The target is a DUF7718 domain-containing protein from Bacteroidota, possibly a single domain of it.

Target sequence: MNEKEFFIYLGNRYSDKIRFHFKKEKGKILDLLVQYESIINEKWVAIVRYDCAHGFFHRDILHPKGDKEKKVIDVPDLKYGFKFAKQDMEDRWEWYKEQYLIKMTNDK

The binder is a 64-residue minibinder with two helices joined by a loop.

Starting sequence: EDFDALNAEIQKLQAKLMALMDKMIDSDDSSESSGSSDSAIDAEFDRLREQLERLAAIMLAMLD

The predicted pose of the binder on its target:
């Protein structure tokens, strides 16, 4: 069983990062997580999560109240899903963060 | 200037780390579960991960 976790930082403030976690055994991915996190109110919070829980690859957009928006992502395999999630976060993390902050302000 | 040099080093570390990650994810390893090769990749991955986290913590502290 090979299990790894690491982070890649986004932007130039080092207060935004992508968490990568995977488990792999004999060439098979058993678990996969790609998660955008940001420091908000002095704590690292999760804003977007891609994972393969429940047997399918999906994106959760996490809201300050604790609810979430789930979308199934149709990918040919988890290797593609991993690269898709990474690219999506590299491209759109600022937008995801802004939406989170807007909801936080509106929900008080 | 020190910020720019350190930031460039972190970008290099992240590129290397992602390349190793891609290799580990994409590995179709009937090829060679020669354990020494996999052990070397794992060790380099862990070394780069630890170095990246050390430098990132320094950068975050410098900016706050």
């Amino acid at each position: 069983m090979n299990e790894k976790e690491f982070f890649i930082y986004l932007g130039n403030r080092y207060s935004d990062k992508i968490r990568f976690h995977f488990k792999k055994e004999k060439g098979k991915i058993l678990d996969l997580l790609v998660q955008y996190e940001s420091i908000i109110n002095e704590k690292w919070v999760a804003i977007v999560r891609y994972d393969c829980a429940h047997g399918f690859f999906h994106r959760d957009i996490l809201h300050p109240k604790g609810d979430k928006e789930k979308k199934v992502i149709d990918v040919p395999d988890l290797k593609y899903g991993f690269k898709f999630a990474k690219q999506d976060m590299e491209d759109r993390w600022e937008w995801y963060k802004e939406q989170y902050l807007i909801k936080m302000t509106n929900d008080k | 200037e020190d910020f720019d040099a350190l930031n460039a080093e972190i970008q290099k570390l992240q590129a290397k780390l992602m390349a190793l990650m891609d290799k580990m994810i994409d590995s179709d390893d009937s090829s060679e579960s020669s354990g020494s090769s996999d052990s070397a990749i794992d060790a380099e991955f862990d070394r780069l991960r630890e170095q990246l986290e050390r430098l990132a913590a320094i950068m975050l502290a410098m900016l706050d």

The site spans target strands bearing K4, F6, F7, I8, Y9, F20, F22 and K24, loops bearing R13, Y14 and G27, and a helical face bearing K79, F82, K83 and K86. All structures and outcomes here are computed rather than measured, and real binding may differ. Each mutant is compared with the parent sequence, the best design up to that point.

## Mutant 1

According to the prediction, changing Q to L at position 14 and E to I at position 53 makes binding far worse. Binder L14 still touches target I8, and binder I53 touches target F7, but the hydrogen bonds to target Y9 disappear. Aliphatic side chains cannot supply them, which may explain the loss.

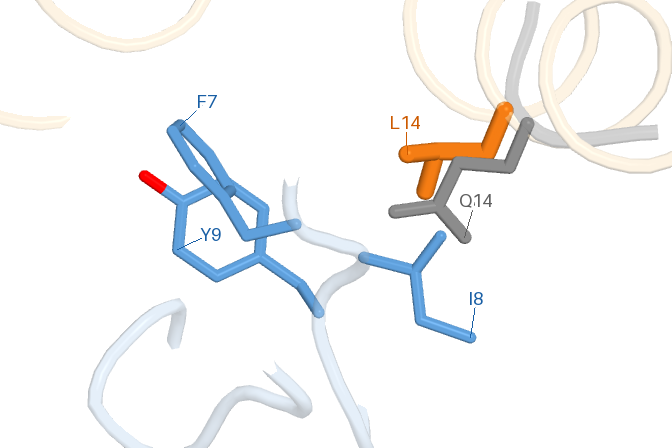
Q to L at position 14 beside target F7, I8 and Y9, with the old side chain gray, the new one orange and target residues blue. These views use one predicted model apiece and draw its polar contacts as dashes; the text counts only contacts that most of the models share.

## Mutant 2

Introduced into the parent sequence, I to R at position 10, L to M at 17 and F to Y at 45 impair predicted binding. Binder R10 and Y45 add hydrogen bonds to the target backbone, but the binder's M18 leaves target F6, its M21 leaves target F22, and its N7 stops bonding to target Y14. The new bonds apparently do not repay these losses.

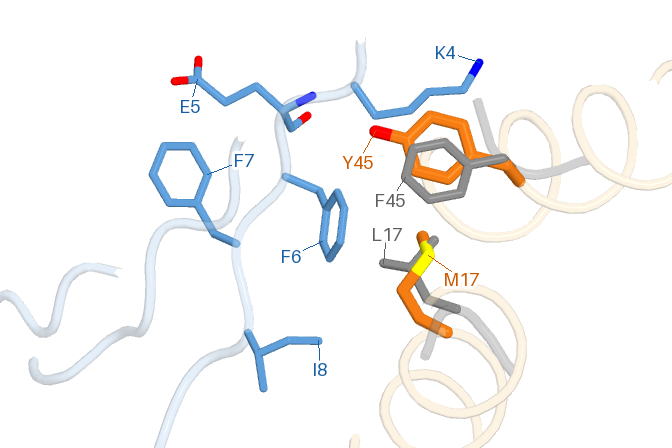
F to Y at position 45 and L to M at 17, with target K4, F6 and I8.

## Mutant 3

With R to G at position 49, A to G at 56 and L to Q at 63, modelled recognition is poorer than in the parent sequence. Binder Q63 gains a backbone hydrogen bond to target R13, but the glycines give up packing on target F6 and Y9. Glycine's flexibility may also destabilize the second helix.

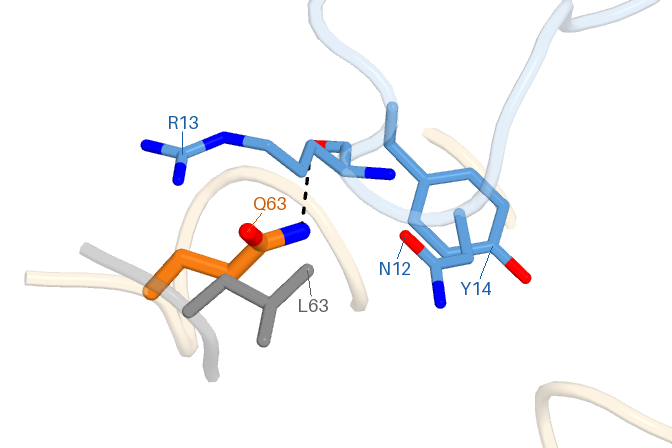
L to Q at position 63, with target N12, R13 and Y14.

## Mutant 4

L to K at position 17, D to E at 46 and M to K at 59 are expected to weaken binding greatly. The lysines reach the target backbone at F7 and N12, but no longer pack on its F6 and Y14. Binder E46 keeps its charge yet loses the salt bridge to target K4, suggesting that length matters too.

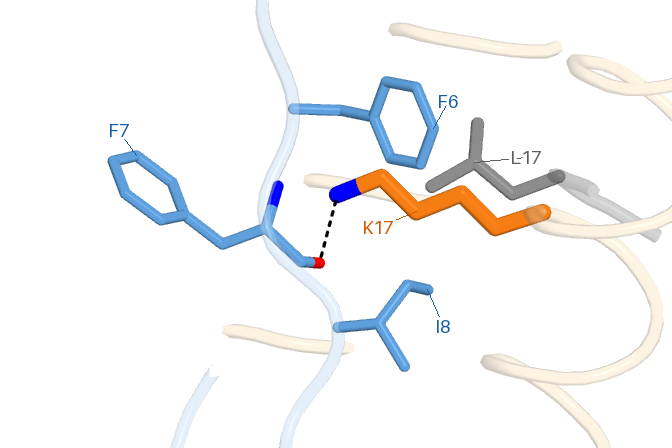
L to K at position 17, with target F6, F7 and I8.

## Mutant 5

Owing to L to M at position 17 and D to N at 22, the complex is predicted to weaken. Local contacts do not explain this: binder M17 still rests on target F6, and binder residue 22 still only grazes target F82. Farther away, binder D42 loses its salt bridge to target K4, and binder E53 leaves target Y9.

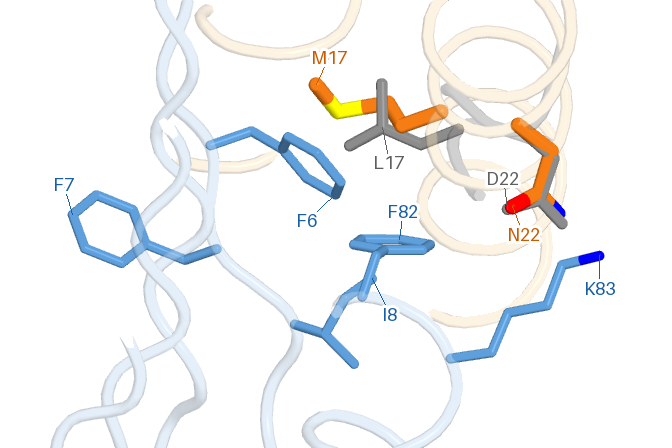
L to M at position 17 and D to N at 22, with target F6 and F82.

## Mutant 6

In terms of binding, F to L at position 3, M to R at 21 and D to N at 26 presumably make the binder far inferior to the parent sequence. It adopts a different pose, with its R21 against target Y14. Target F6, F22 and F82, which surrounded the methionine, probably accommodate a charge poorly. Binder N26 also lacks the salt bridge to target K83.

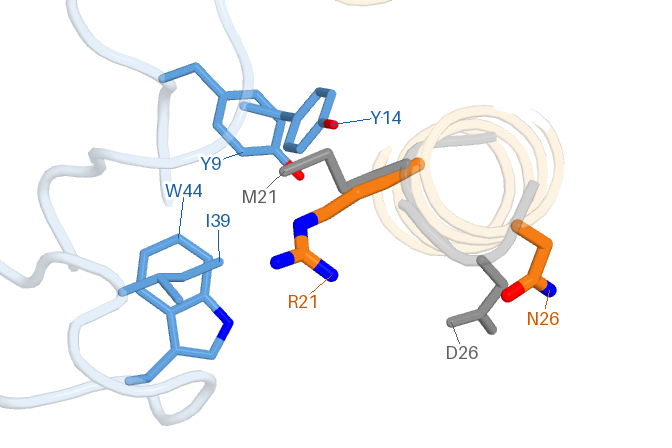
M to R at position 21 and D to N at 26, with the old binder laid onto the new pose near target Y9, Y14, I39 and W44.

## Mutant 7

The mutant with Q to I at position 14, F to Y at 45 and E to V at 53 is predicted to bind far worse than the parent sequence. Its placement is too uncertain for contacts to be read. As in mutant 1, both polar partners of target Y9 are removed, so their roles cannot be separated.

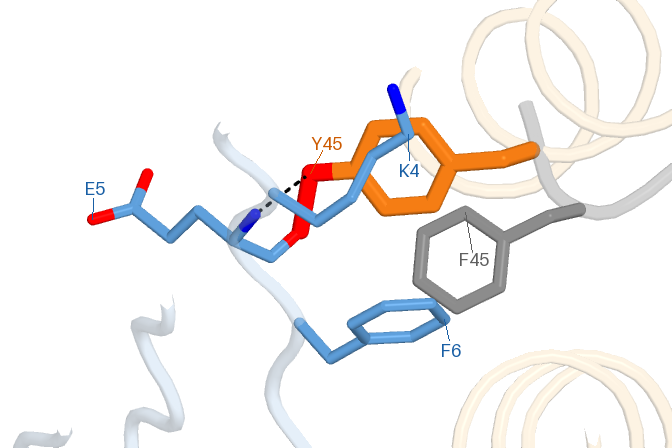
F to Y at position 45, with target K4, E5 and F6.

## Mutant 8

Swapped into the parent sequence, F to W at position 3, I to D at 10 and D to M at 26 severely impair modelled binding. Binder W3 remains peripheral, while binder D10 nearly loses target Y14, plausibly because a short, charged side chain covers a ring poorly. Binder M26 leans on target K79 instead of pairing with target K83.

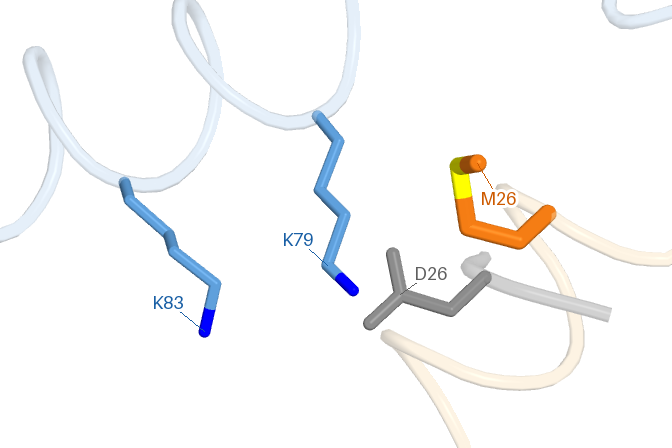
D to M at position 26, with target K79 and K83.

## Mutant 9

With I to E at position 25, D to L at 42 and L to H at 60, predicted recognition is much poorer. Binder E25 loses the packing on target F22 and the backbone bond to target K24, suggesting that a carboxylate suits this spot badly. Binder L42 cannot form a salt bridge with target K4, and binder H60 trades packing on target Y14 for a bond to its backbone.

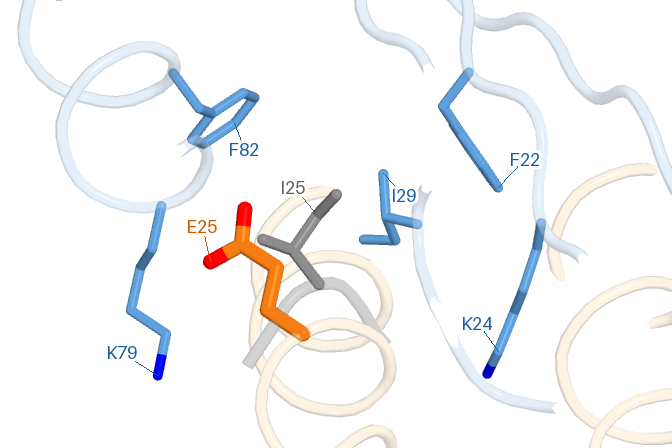
I to E at position 25, with target F22, K24 and K79.

## Mutant 10

F to Y at position 3 and L to F at 52 are expected to improve binding. The added hydroxyl lets binder Y3 bond to the backbone of target N12. Binder F52 packs on target F7 and Y9, whereas leucine only grazed the former. Either change could account for the gain, which comes even as binder E53 leaves target Y9. This mutant becomes the parent sequence.

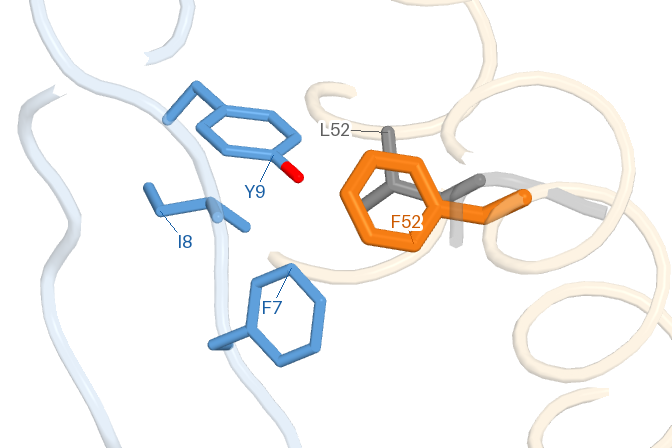
L to F at position 52, with target F7, I8 and Y9.

## Mutant 11

With S to A at position 27, F to V at 45 and A to M at 56, the modelled complex weakens greatly. Binder M56 extends to target Y14, but binder A27 loses the backbone bond to target K24. Binder V45 touches neither K4 nor F6 of the target, probably being too short to replace the ring.

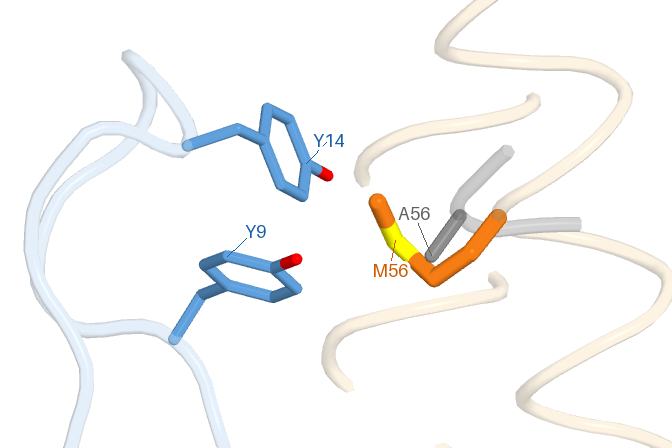
A to M at position 56, with target Y9 and Y14.

## Mutant 12

I to V at position 10, E to R at 32 and F to N at 52 presumably leave binding about on par with the parent sequence. Binder V10 still packs on target Y14, and binder residue 32 stays clear of the target. Binder N52 largely gives up target F7 and Y9, so the ring at 52 seems dispensable here. The parent sequence is kept.

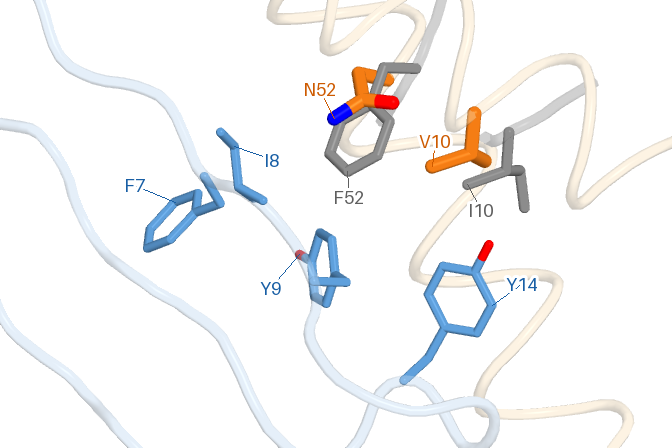
F to N at position 52 and I to V at 10, with target F7, Y9 and Y14.

## Mutant 13

According to the prediction, the mutant with I to F at position 10, L to W at 17 and F to L at 52 binds worse than the parent sequence. Binder F10 adds contact with target Y9 and binder W17 with target F7, while binder L52 leaves target Y9. Binder M18 loses target F6 and F20, perhaps displaced by the larger rings.

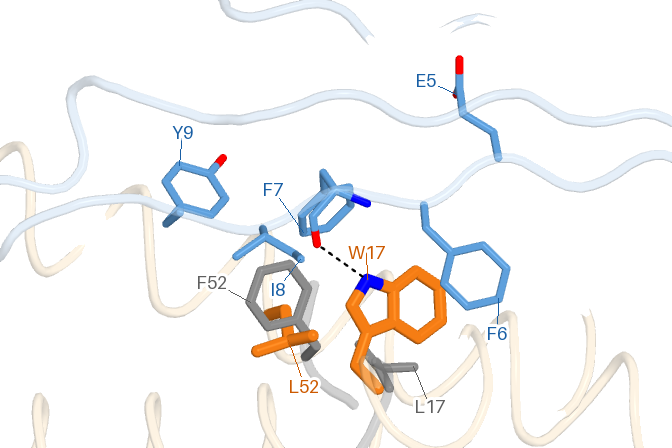
L to W at position 17 and F to L at 52, with target F6, F7 and Y9.

## Mutant 14

Placed in the parent sequence, M to I at position 24 and D to P at 28 do not appreciably alter predicted binding. Binder I24 loses target K4 but keeps the packing on target F22 and the backbone bond to target K24. Binder residue 28 is marginal in either form. Neither change is retained.

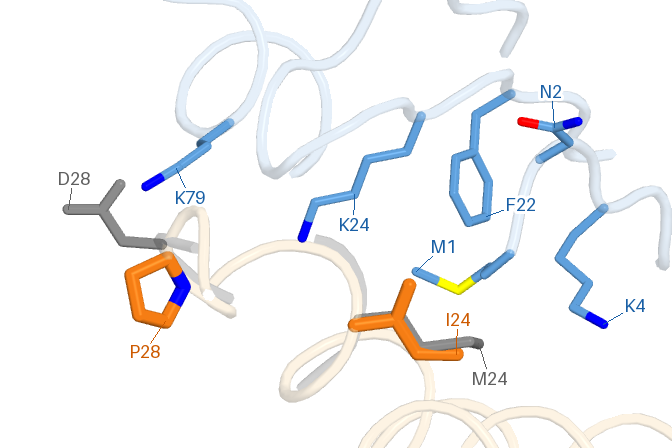
M to I at position 24 and D to P at 28, with target K4, F22, K24 and K79.

## Mutant 15

With M to A at position 21, D to Y at 22 and D to S at 42, computed recognition improves over the parent sequence. Binder A21 keeps only target F6, but binder Y22 now packs on target F82 and K83, where aspartate hardly reached. The smaller alanine may make room for this ring, though no change is tested alone. Binder S42 hydrogen-bonds to target K4 rather than N2. This mutant becomes the parent sequence.

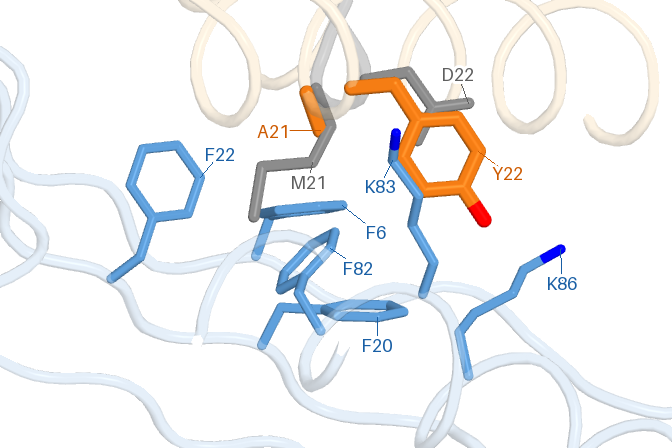
M to A at position 21 and D to Y at 22, with target F6, F82 and K83.

## Mutant 16

M to I at position 24, D to G at 29 and D to E at 38 are expected to leave binding about as it is. Binder I24 again holds target F22, and binder residue 38 makes no lasting contact. Binder G29 surrenders contacts with target K26 and G27, which therefore seem minor. The parent sequence stands.

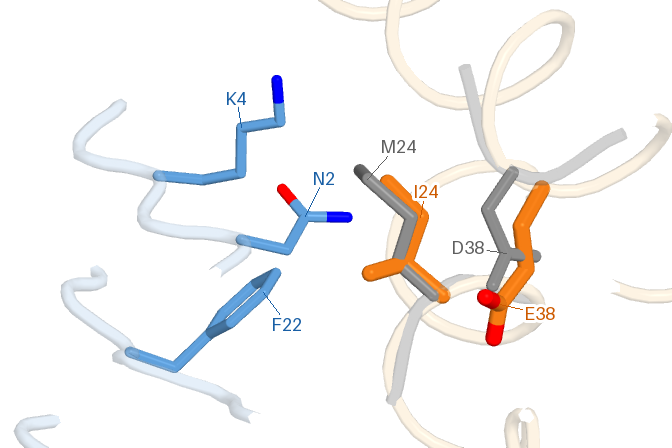
M to I at position 24 and D to E at 38, with target N2, K4 and F22.

## Mutant 17

With D to E at position 4, N to K at 7 and M to I at 24, the predicted complex stays about as strong as before. Binder residue 4 lies off the interface, and binder I24 behaves as before. Binder K7 loses the hydrogen bond to target Y14 at little apparent cost. These changes are not carried forward.

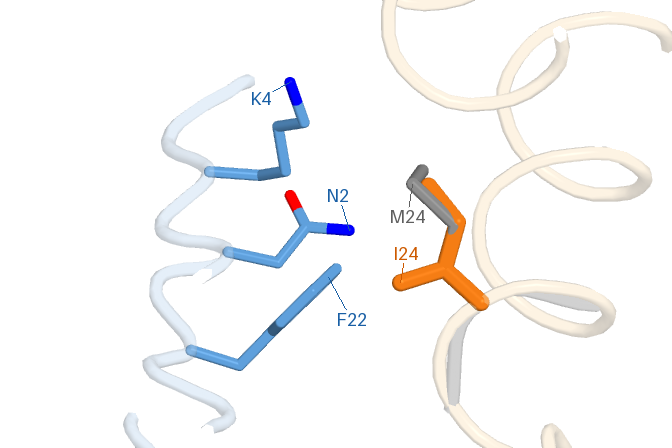
M to I at position 24, with target N2, K4 and F22.

## What the target wants

The best design is mutant 15, which includes the changes of mutant 10 and is predicted to bind far better than the starting sequence.

Final sequence: EDYDALNAEIQKLQAKLMALAYKMIDSDDSSESSGSSDSAISAEFDRLREQFERLAAIMLAMLD

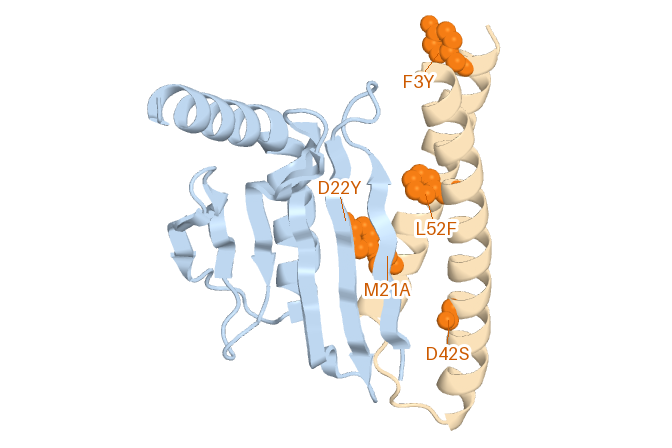
The final complex, with the target pale blue, the binder pale orange and side chains that differ from the start as orange spheres.

Because changes come in groups, preferences at single positions are inferences. The predictions favor nonpolar cover for the target's aromatic residues. On the binder, that means M18 and I25 against the cluster around target F22 and F82, F45 on target F6, and I or V at 10 on target Y14. They also favor the binder's small A21 beside aromatic Y22, and Y3 together with F52, although asparagine is tolerated at 52 and either M or I serves at 24.

The favored polar anchors are binder Q14 on the backbone of target Y9, binder D26 near target K83, and binder S42 and D46 on target K4. The binder's backbone at 24, 25 and 27 also bonds to target K24.

The predictions argue against charges at binder positions 10, 17, 21 and 25, glycines at 49 and 56, and aliphatic residues at both 14 and 53. Every mutant replacing binder L17, D26 or F45 also fares worse in the model. New hydrogen bonds bought at the expense of existing packing generally bring no predicted gain.